Mutating a minibinder against a DUF1971 domain protein

The target was a DUF1971 domain-containing protein from Alphaproteobacteria: MPIPEGHVSTRRSPEFTQDTIPPALRQAHETTHDTWVVIHVLEGRLRYCTISPASETVLEPGRPGEIEPEVKHRVEPLGVVRFYLEFHYPPERHPTPNA

The starting design was a 92-residue minibinder: SSEEERRKAMEELVAEMRSMGFSESTVEKMKAATAGFTAEHLRAVAEALRELRRKGLVSSDPRELKRAVERMGFDEAYDYLPFALELVLNSQ

Predicted complex (target, then binder):
Amino acid sequence: MPIPEGHVSTRRSPEFTQDTIPPALRQAHETTHDTWVVIHVLEGRLRYCTISPASETVLEPGRPGEIEPEVKHRVEPLGVVRFYLEFHYPPERHPTPNA
Amino acid sequence: SSEEERRKAMEELVAEMRSMGFSESTVEKMKAATAGFTAEHLRAVAEALRELRRKGLVSSDPRELKRAVERMGFDEAYDYLPFALELVLNSQ
């Protein structure tokens, strides 16, 4: 499902590789309500797995993953990979800086 | 070396967390959450904590601190502190 139009991209993770991915991302976890995450693969392939309902998708450059709020998931590198996460929040939960 | 620089940056981050009153359990969760960070990223997290302290935003509760950082509107491209805090909170 696409990210709701009111959501803003205000945070991103460092770039990770198969050697630098935080262990927490390889364990089943979920985002808080109303937070979408986009997985951007820059090189290689990353397996994105949801838990309930169970699914598996292979992500690669040009084929980003979208994580819906409260969906329990994990990621698994498929060999050499480089990727990062982009967080999208509703404006009221993550207000933009004053101009 | 880059490993030595990372170790020094991590020690700096841990020192900042302890000065803000974070528990040792939370410090260990931060180490795990930032395992993939470079020395430059770790220094950015530590600097963000120092900036918060300079502004009087001292909290040992990661949820309150994350909310405070988000209201301040750090540069989203390099906003590693709230991401690290989110991972700390999700490691419950």
């Amino acid at each position: 499902m696409p990210i709701p139009e009111g959501h803003v991209s205000t945070r991103r993770s460092p770039e990770f590789t198969q050697d630098t991915i935080p262990p927490a991302l390889r364990q089943a976890h979920e985002t808080t309500h109303d937070t979408w995450v986009v997985i951007h693969v820059l090189e290689g392939r990353l397996r994105y797995c949801t838990i309930s309902p169970a699914s598996e998708t292979v992500l690669e450059p040009g084929r980003p993953g979208e994580i819906e709020p409260e969906v329990k998931h994990r990621v698994e590198p498929l060999g050499v990979v480089r990727f990062y996460l982009e967080f999208h929040y509703p404006p009221e939960r993550h207000p933009t800086p004053n101009a | 070396s880059s490993e030595e620089e990372r170790r020094k940056a991590m020690e700096e981050l841990v020192a900042e967390m302890r000065s803000m009153g974070f528990s040792e359990s939370t410090v260990e969760k931060m180490k795990a959450a930032t395992a993939g960070f470079t020395a430059e990223h770790l220094r950015a997290v530590a600097e963000a904590l120092r900036e918060l302290r300079r502004k009087g935003l001292v909290s040992s509760d990661p949820r309150e601190l994350k909310r405070a950082v988000e209201r301040m509107g750090f540069d989203e491209a390099y906003d590693y502190l709230p991401f690290a805090l989110e991972l700390v909170l999700n490691s419950q």

The site on the target spanned strand residues S9 to R12, L85, F87 and Y89, loop residues including S13, P14, F16, P22 and E30 to T32, and helical P23 and L25. The binder initially met it mainly through helix 5, helped by its F37 and H41. All structures and binding effects here were computed, not measured. Each round tested one binder mutation on the template, the best design up to that point.

In round 1, Y80M left predicted affinity about the same. The tyrosine, on helix 5, had packed against target P14, whereas methionine lay against target R11. One contact seemed to substitute for the other, and the starting design remained the template.

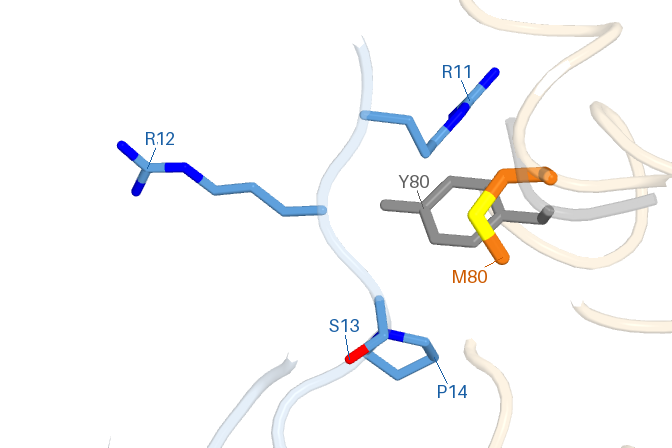
Y80M near target R11 and P14, with the old binder laid onto the new pose, the old side chain gray, the new one orange and target residues blue. Only one of the repeated predictions is pictured each time, with dashes for its possible hydrogen bonds; the text goes by what most predictions agree on, which may be fewer bonds.

Round 2 introduced P82D, which was predicted to stabilize the complex. Aspartate kept the proline's packing against target R11 and added a hydrogen bond to target Y89. The backbones of binder V69 and M72 also gained hydrogen bonds to R11, and binder F74 settled against target T10. A polar group, and perhaps relief from proline's constraint on helix 5, may have seated the binder better. P82D entered the template.

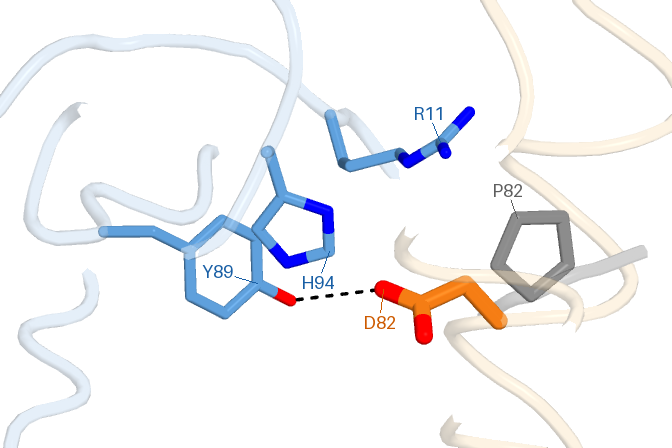
P82D with target R11, Y89 and H94.

D75M, in round 3, made no appreciable difference to predicted affinity. Both side chains at this loop position only grazed target R11, so the added hydrophobic surface had little to rest on. The template was unchanged.

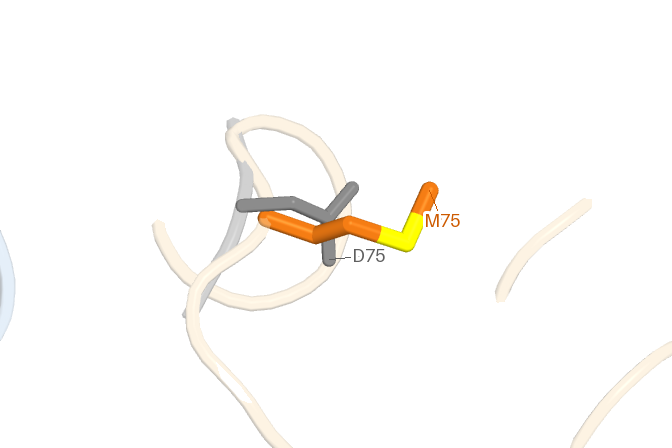
D75M, with no target residue close enough to be drawn.

With F83R in round 4, predicted affinity was much lower. The phenylalanine on helix 5 had nestled among target S13, F16, P22, L85 and F87. Arginine gave no reliable pose, so its contacts were unknown, but a charge would probably be costly in such a nonpolar patch. F83 stayed.

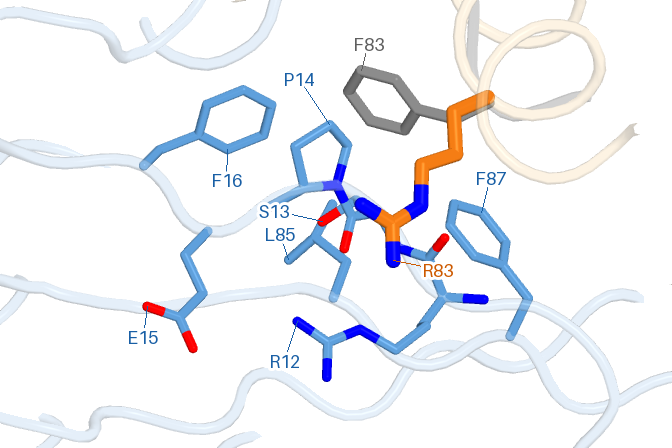
F83R laid onto the earlier design's pose, with target residues including P14, F16, L85 and F87.

Round 5 tried F83Y, and it was predicted to destabilize the complex. Tyrosine adds only a hydroxyl, yet the binder could not be placed with confidence. The patch may have lacked the room or a hydrogen-bonding partner for that group, and the mutation was dropped.

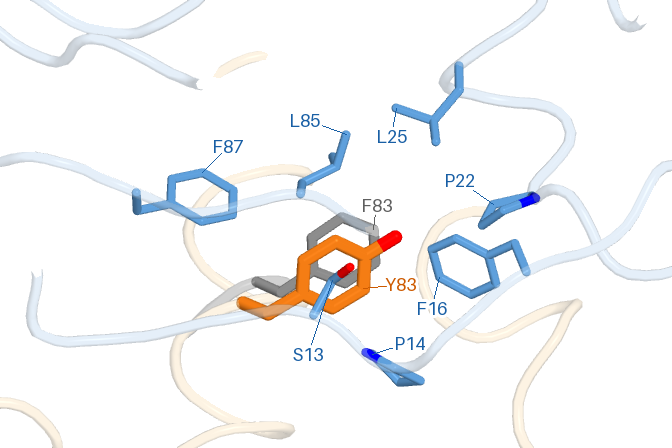
F83Y among target F16, P22, L25, L85 and F87.

L87R, in round 6, was predicted to destabilize the complex severely. Binder L87, one turn further along helix 5, had rested on target P22, A24 and L25. The arginine variant's pose was uncertain, though these nonpolar residues plausibly offered nothing to a long, charged side chain. Leucine was retained.

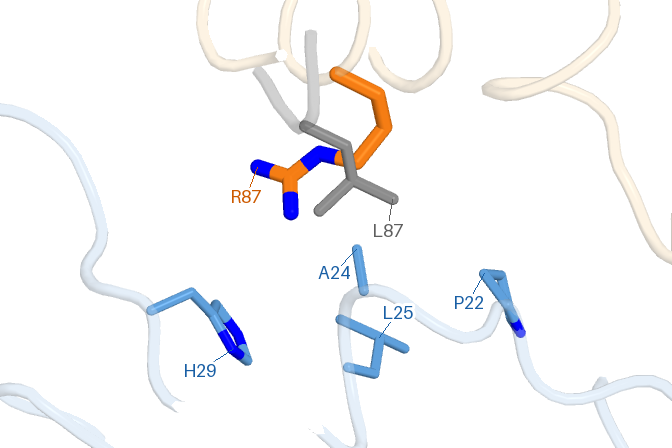
L87R with target P22, A24, L25 and H29.

Predicted affinity held roughly steady with N90P in round 7. Near the end of helix 5, asparagine had packed on target E30 and hydrogen-bonded to its backbone, while proline made no lasting contact. A new salt bridge from binder D82 to target R11 may have offset the loss. The template kept N90.

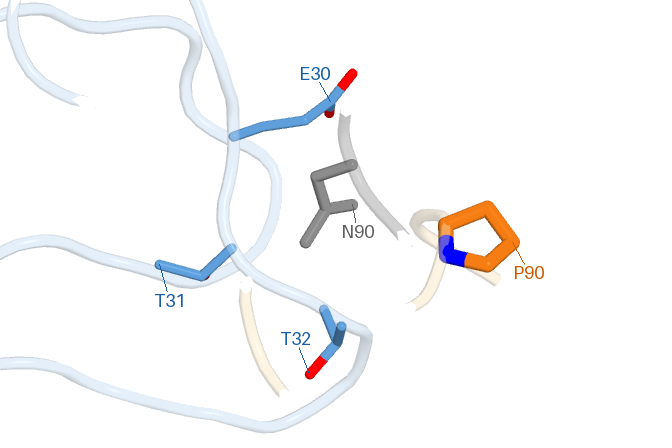
N90P beside target E30, T31 and T32.

Round 8 tested L87S, and predicted affinity was lower. Serine maintained none of the leucine's contacts with target P22, A24 and L25, and binder F74 also parted from target P95. Like the arginine result, this suggested a need for nonpolar bulk at binder position 87. Serine was not adopted.

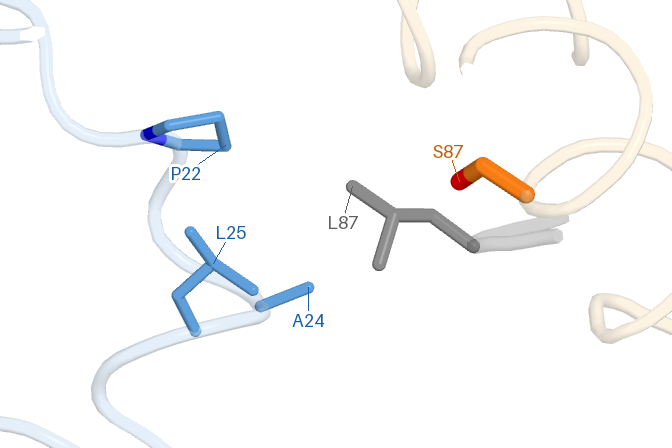
L87S with target P22, A24 and L25.

In round 9, F83L also gave lower predicted affinity. Leucine is hydrophobic but smaller than phenylalanine and not flat, and again no dependable pose emerged. Taken with arginine and tyrosine, this implied that the patch around target F16 and F87 favored the shape of a plain aromatic ring. F83 remained.

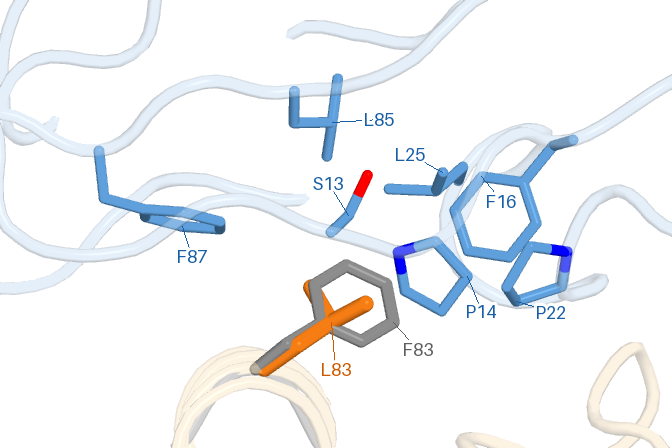
F83L among target F16, P22, L25, L85 and F87.

F37W was predicted to destabilize the complex in round 10. In this binder loop, tryptophan kept the phenylalanine's contacts with target P14 and F16 and reached target P22 as well. However, binder F83 lost touch with P22, and binder E70 lost its salt bridge to target R93. The larger ring may have crowded its neighbor, and it was set aside.

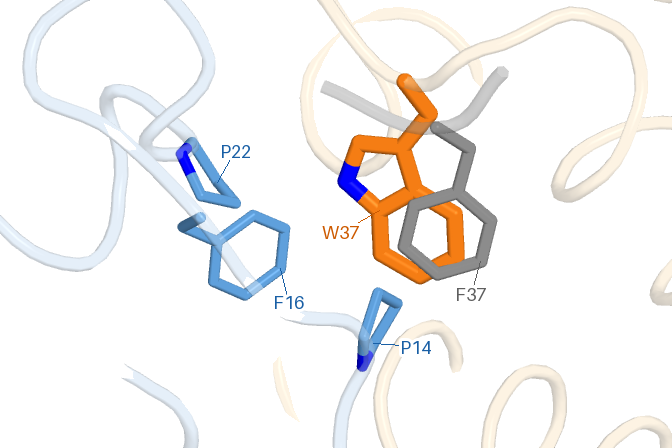
F37W against target P14, F16 and P22.

Round 11 brought E70M, and predicted affinity was higher. On helix 4, glutamate's salt bridge to target R93 gave way to methionine packing against target Y89 and R93. Binder L87 lost contact with target A24, and binder N90 its hydrogen bond to target E30. Exposed salt bridges compete with water, so covering an aromatic ring was perhaps worth more. E70M joined P82D in the template.

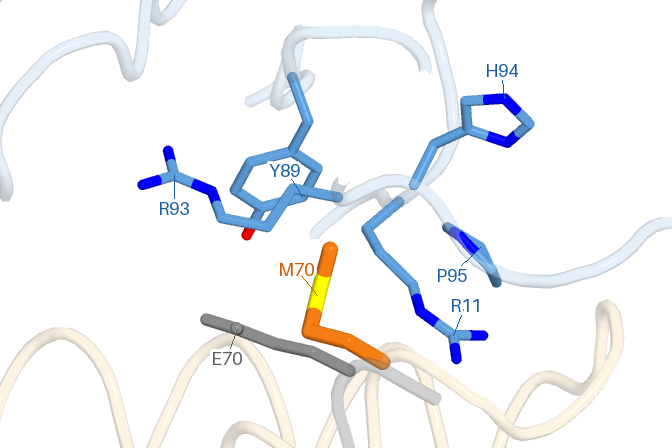
E70M with target R11, Y89, R93, H94 and P95.

For E86K in round 12, predicted affinity was lower. The glutamate on helix 5 had hydrogen-bonded to both the side chain and backbone of target T32. Lysine still packed on target F87 but bonded to target Y89 instead. Being a donor only, it probably could not replace the carboxylate's grip on T32, and E86 was kept.

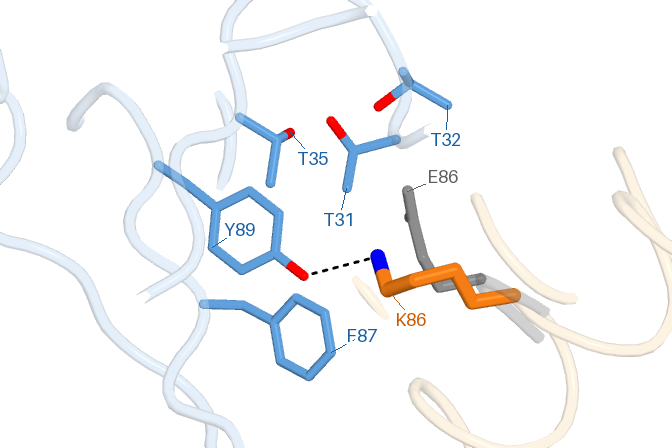
E86K with target T31, T32, T35, F87 and Y89.

Round 13 tested F74K, which was predicted to stabilize the complex. Phenylalanine in this loop had packed on target T10, whereas lysine hydrogen-bonded to that residue's backbone. Binder D79 gained packing on target R12, and binder D82 on target Y89. This stretch of strand apparently suited a polar partner better than a ring. F74K was carried forward with P82D and E70M.

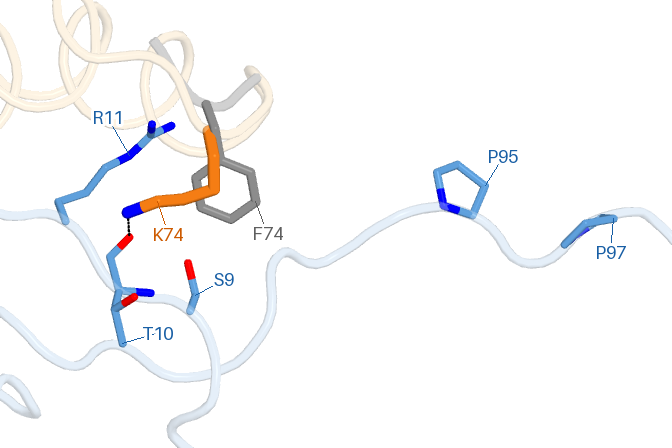
F74K with target S9, T10, R11, P95 and P97.

V69A lowered predicted affinity in round 14. The hydrogen bond from this helix 4 residue's backbone to target R11 survived, but binder D79 lost its bond to the backbone of target R12. Direct contacts did not explain the result, although valine's bulk may have supported the binder's local shape. V69 stayed.

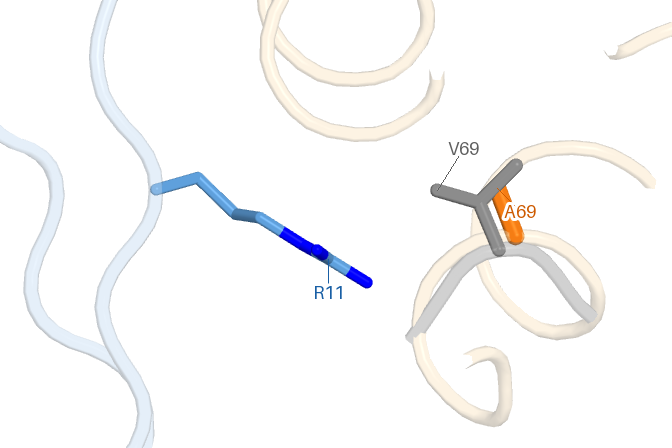
V69A beside target R11.

With M70I in round 15, predicted affinity was much lower. Isoleucine still packed on target Y89, and binder F83 and N90 gained contacts with target L85 and E30, respectively, but the bond from binder D79 to the target R12 backbone disappeared. These changes hardly accounted for so large a drop. Isoleucine's stiff, branched shape may have fitted less well than flexible methionine, which was retained.

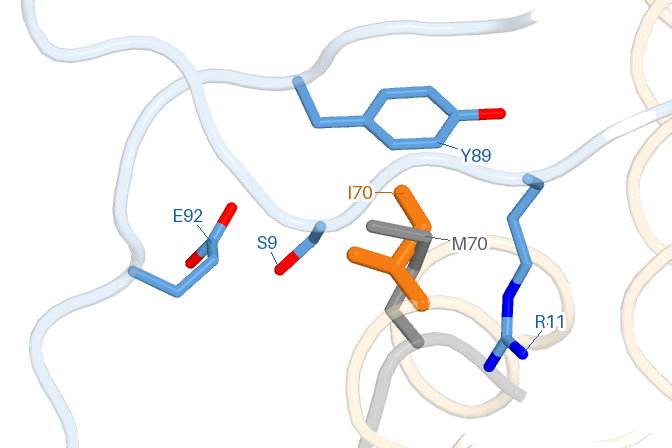
M70I with target S9, R11, Y89 and E92.

L87Q, in round 16, was predicted to destabilize the complex. Glutamine gave up the leucine's packing on target P22 and only brushed target L25 and F87, while binder N90 lost a hydrogen bond to target T32. A polar residue nearer leucine's size thus seemed no substitute either, and the template stood.

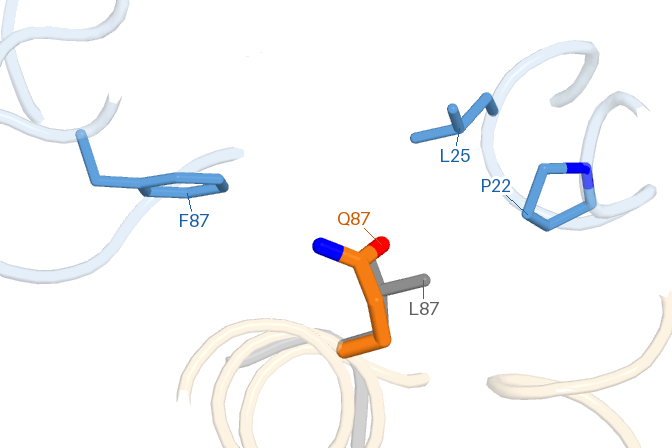
L87Q with target P22, L25 and F87.

In round 17, K66W gave lower predicted affinity. The lysine on helix 4 had packed against target Y89 and hydrogen-bonded to it, while tryptophan rested on target T32. Binder M72 and D79 lost their hydrogen bonds to target R11 and R12, respectively. New contacts, including a salt bridge from binder D82 to R11 and a bond from binder E86 to Y89, apparently did not compensate. K66 was kept.

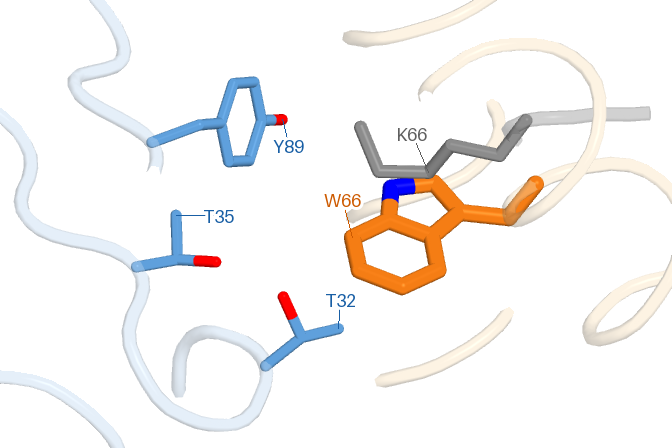
K66W with target T32, T35 and Y89.

The best design combined P82D, E70M and F74K, with a confidently modelled interface and much higher predicted affinity than the start: SSEEERRKAMEELVAEMRSMGFSESTVEKMKAATAGFTAEHLRAVAEALRELRRKGLVSSDPRELKRAVMRMGKDEAYDYLDFALELVLNSQ

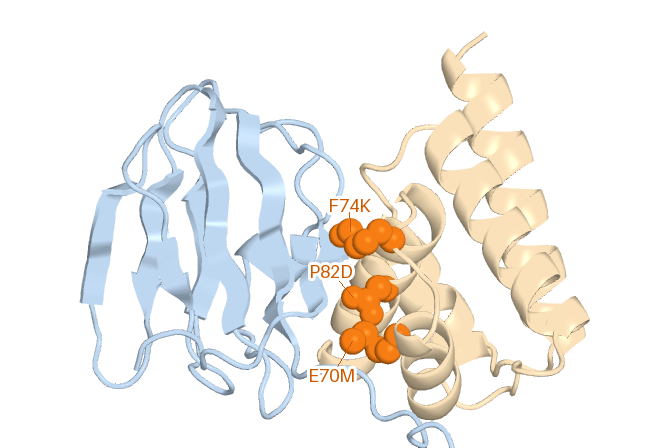
The whole final complex, with the target pale blue, the binder pale orange and the side chains that differ from the start as orange spheres.

For this target, the predictions favored a closely fitted hydrophobic center: binder F83 against target F16, P22 and F87, binder F37 against target P14 and F16, and binder L87 on target P22. Around target Y89, they favored flexible methionine at binder position 70 and hydrogen bonds from binder K66 and D82. Polar contacts flanked these, with binder K74 and D79 bonding to the backbone of target T10 and R12, and binder E86 holding target T32. Valine was preferred to alanine at binder position 69, while positions 75, 80 and 90 tolerated the one change tried at each.

The predictions argued against polar residues at binder position 87, any tested replacement of F83, tryptophan at 37 or 66, isoleucine at 70 and charge reversal at 86. Added bulk or hydrophobicity alone was no guide, and a new contact had to be weighed against those lost elsewhere.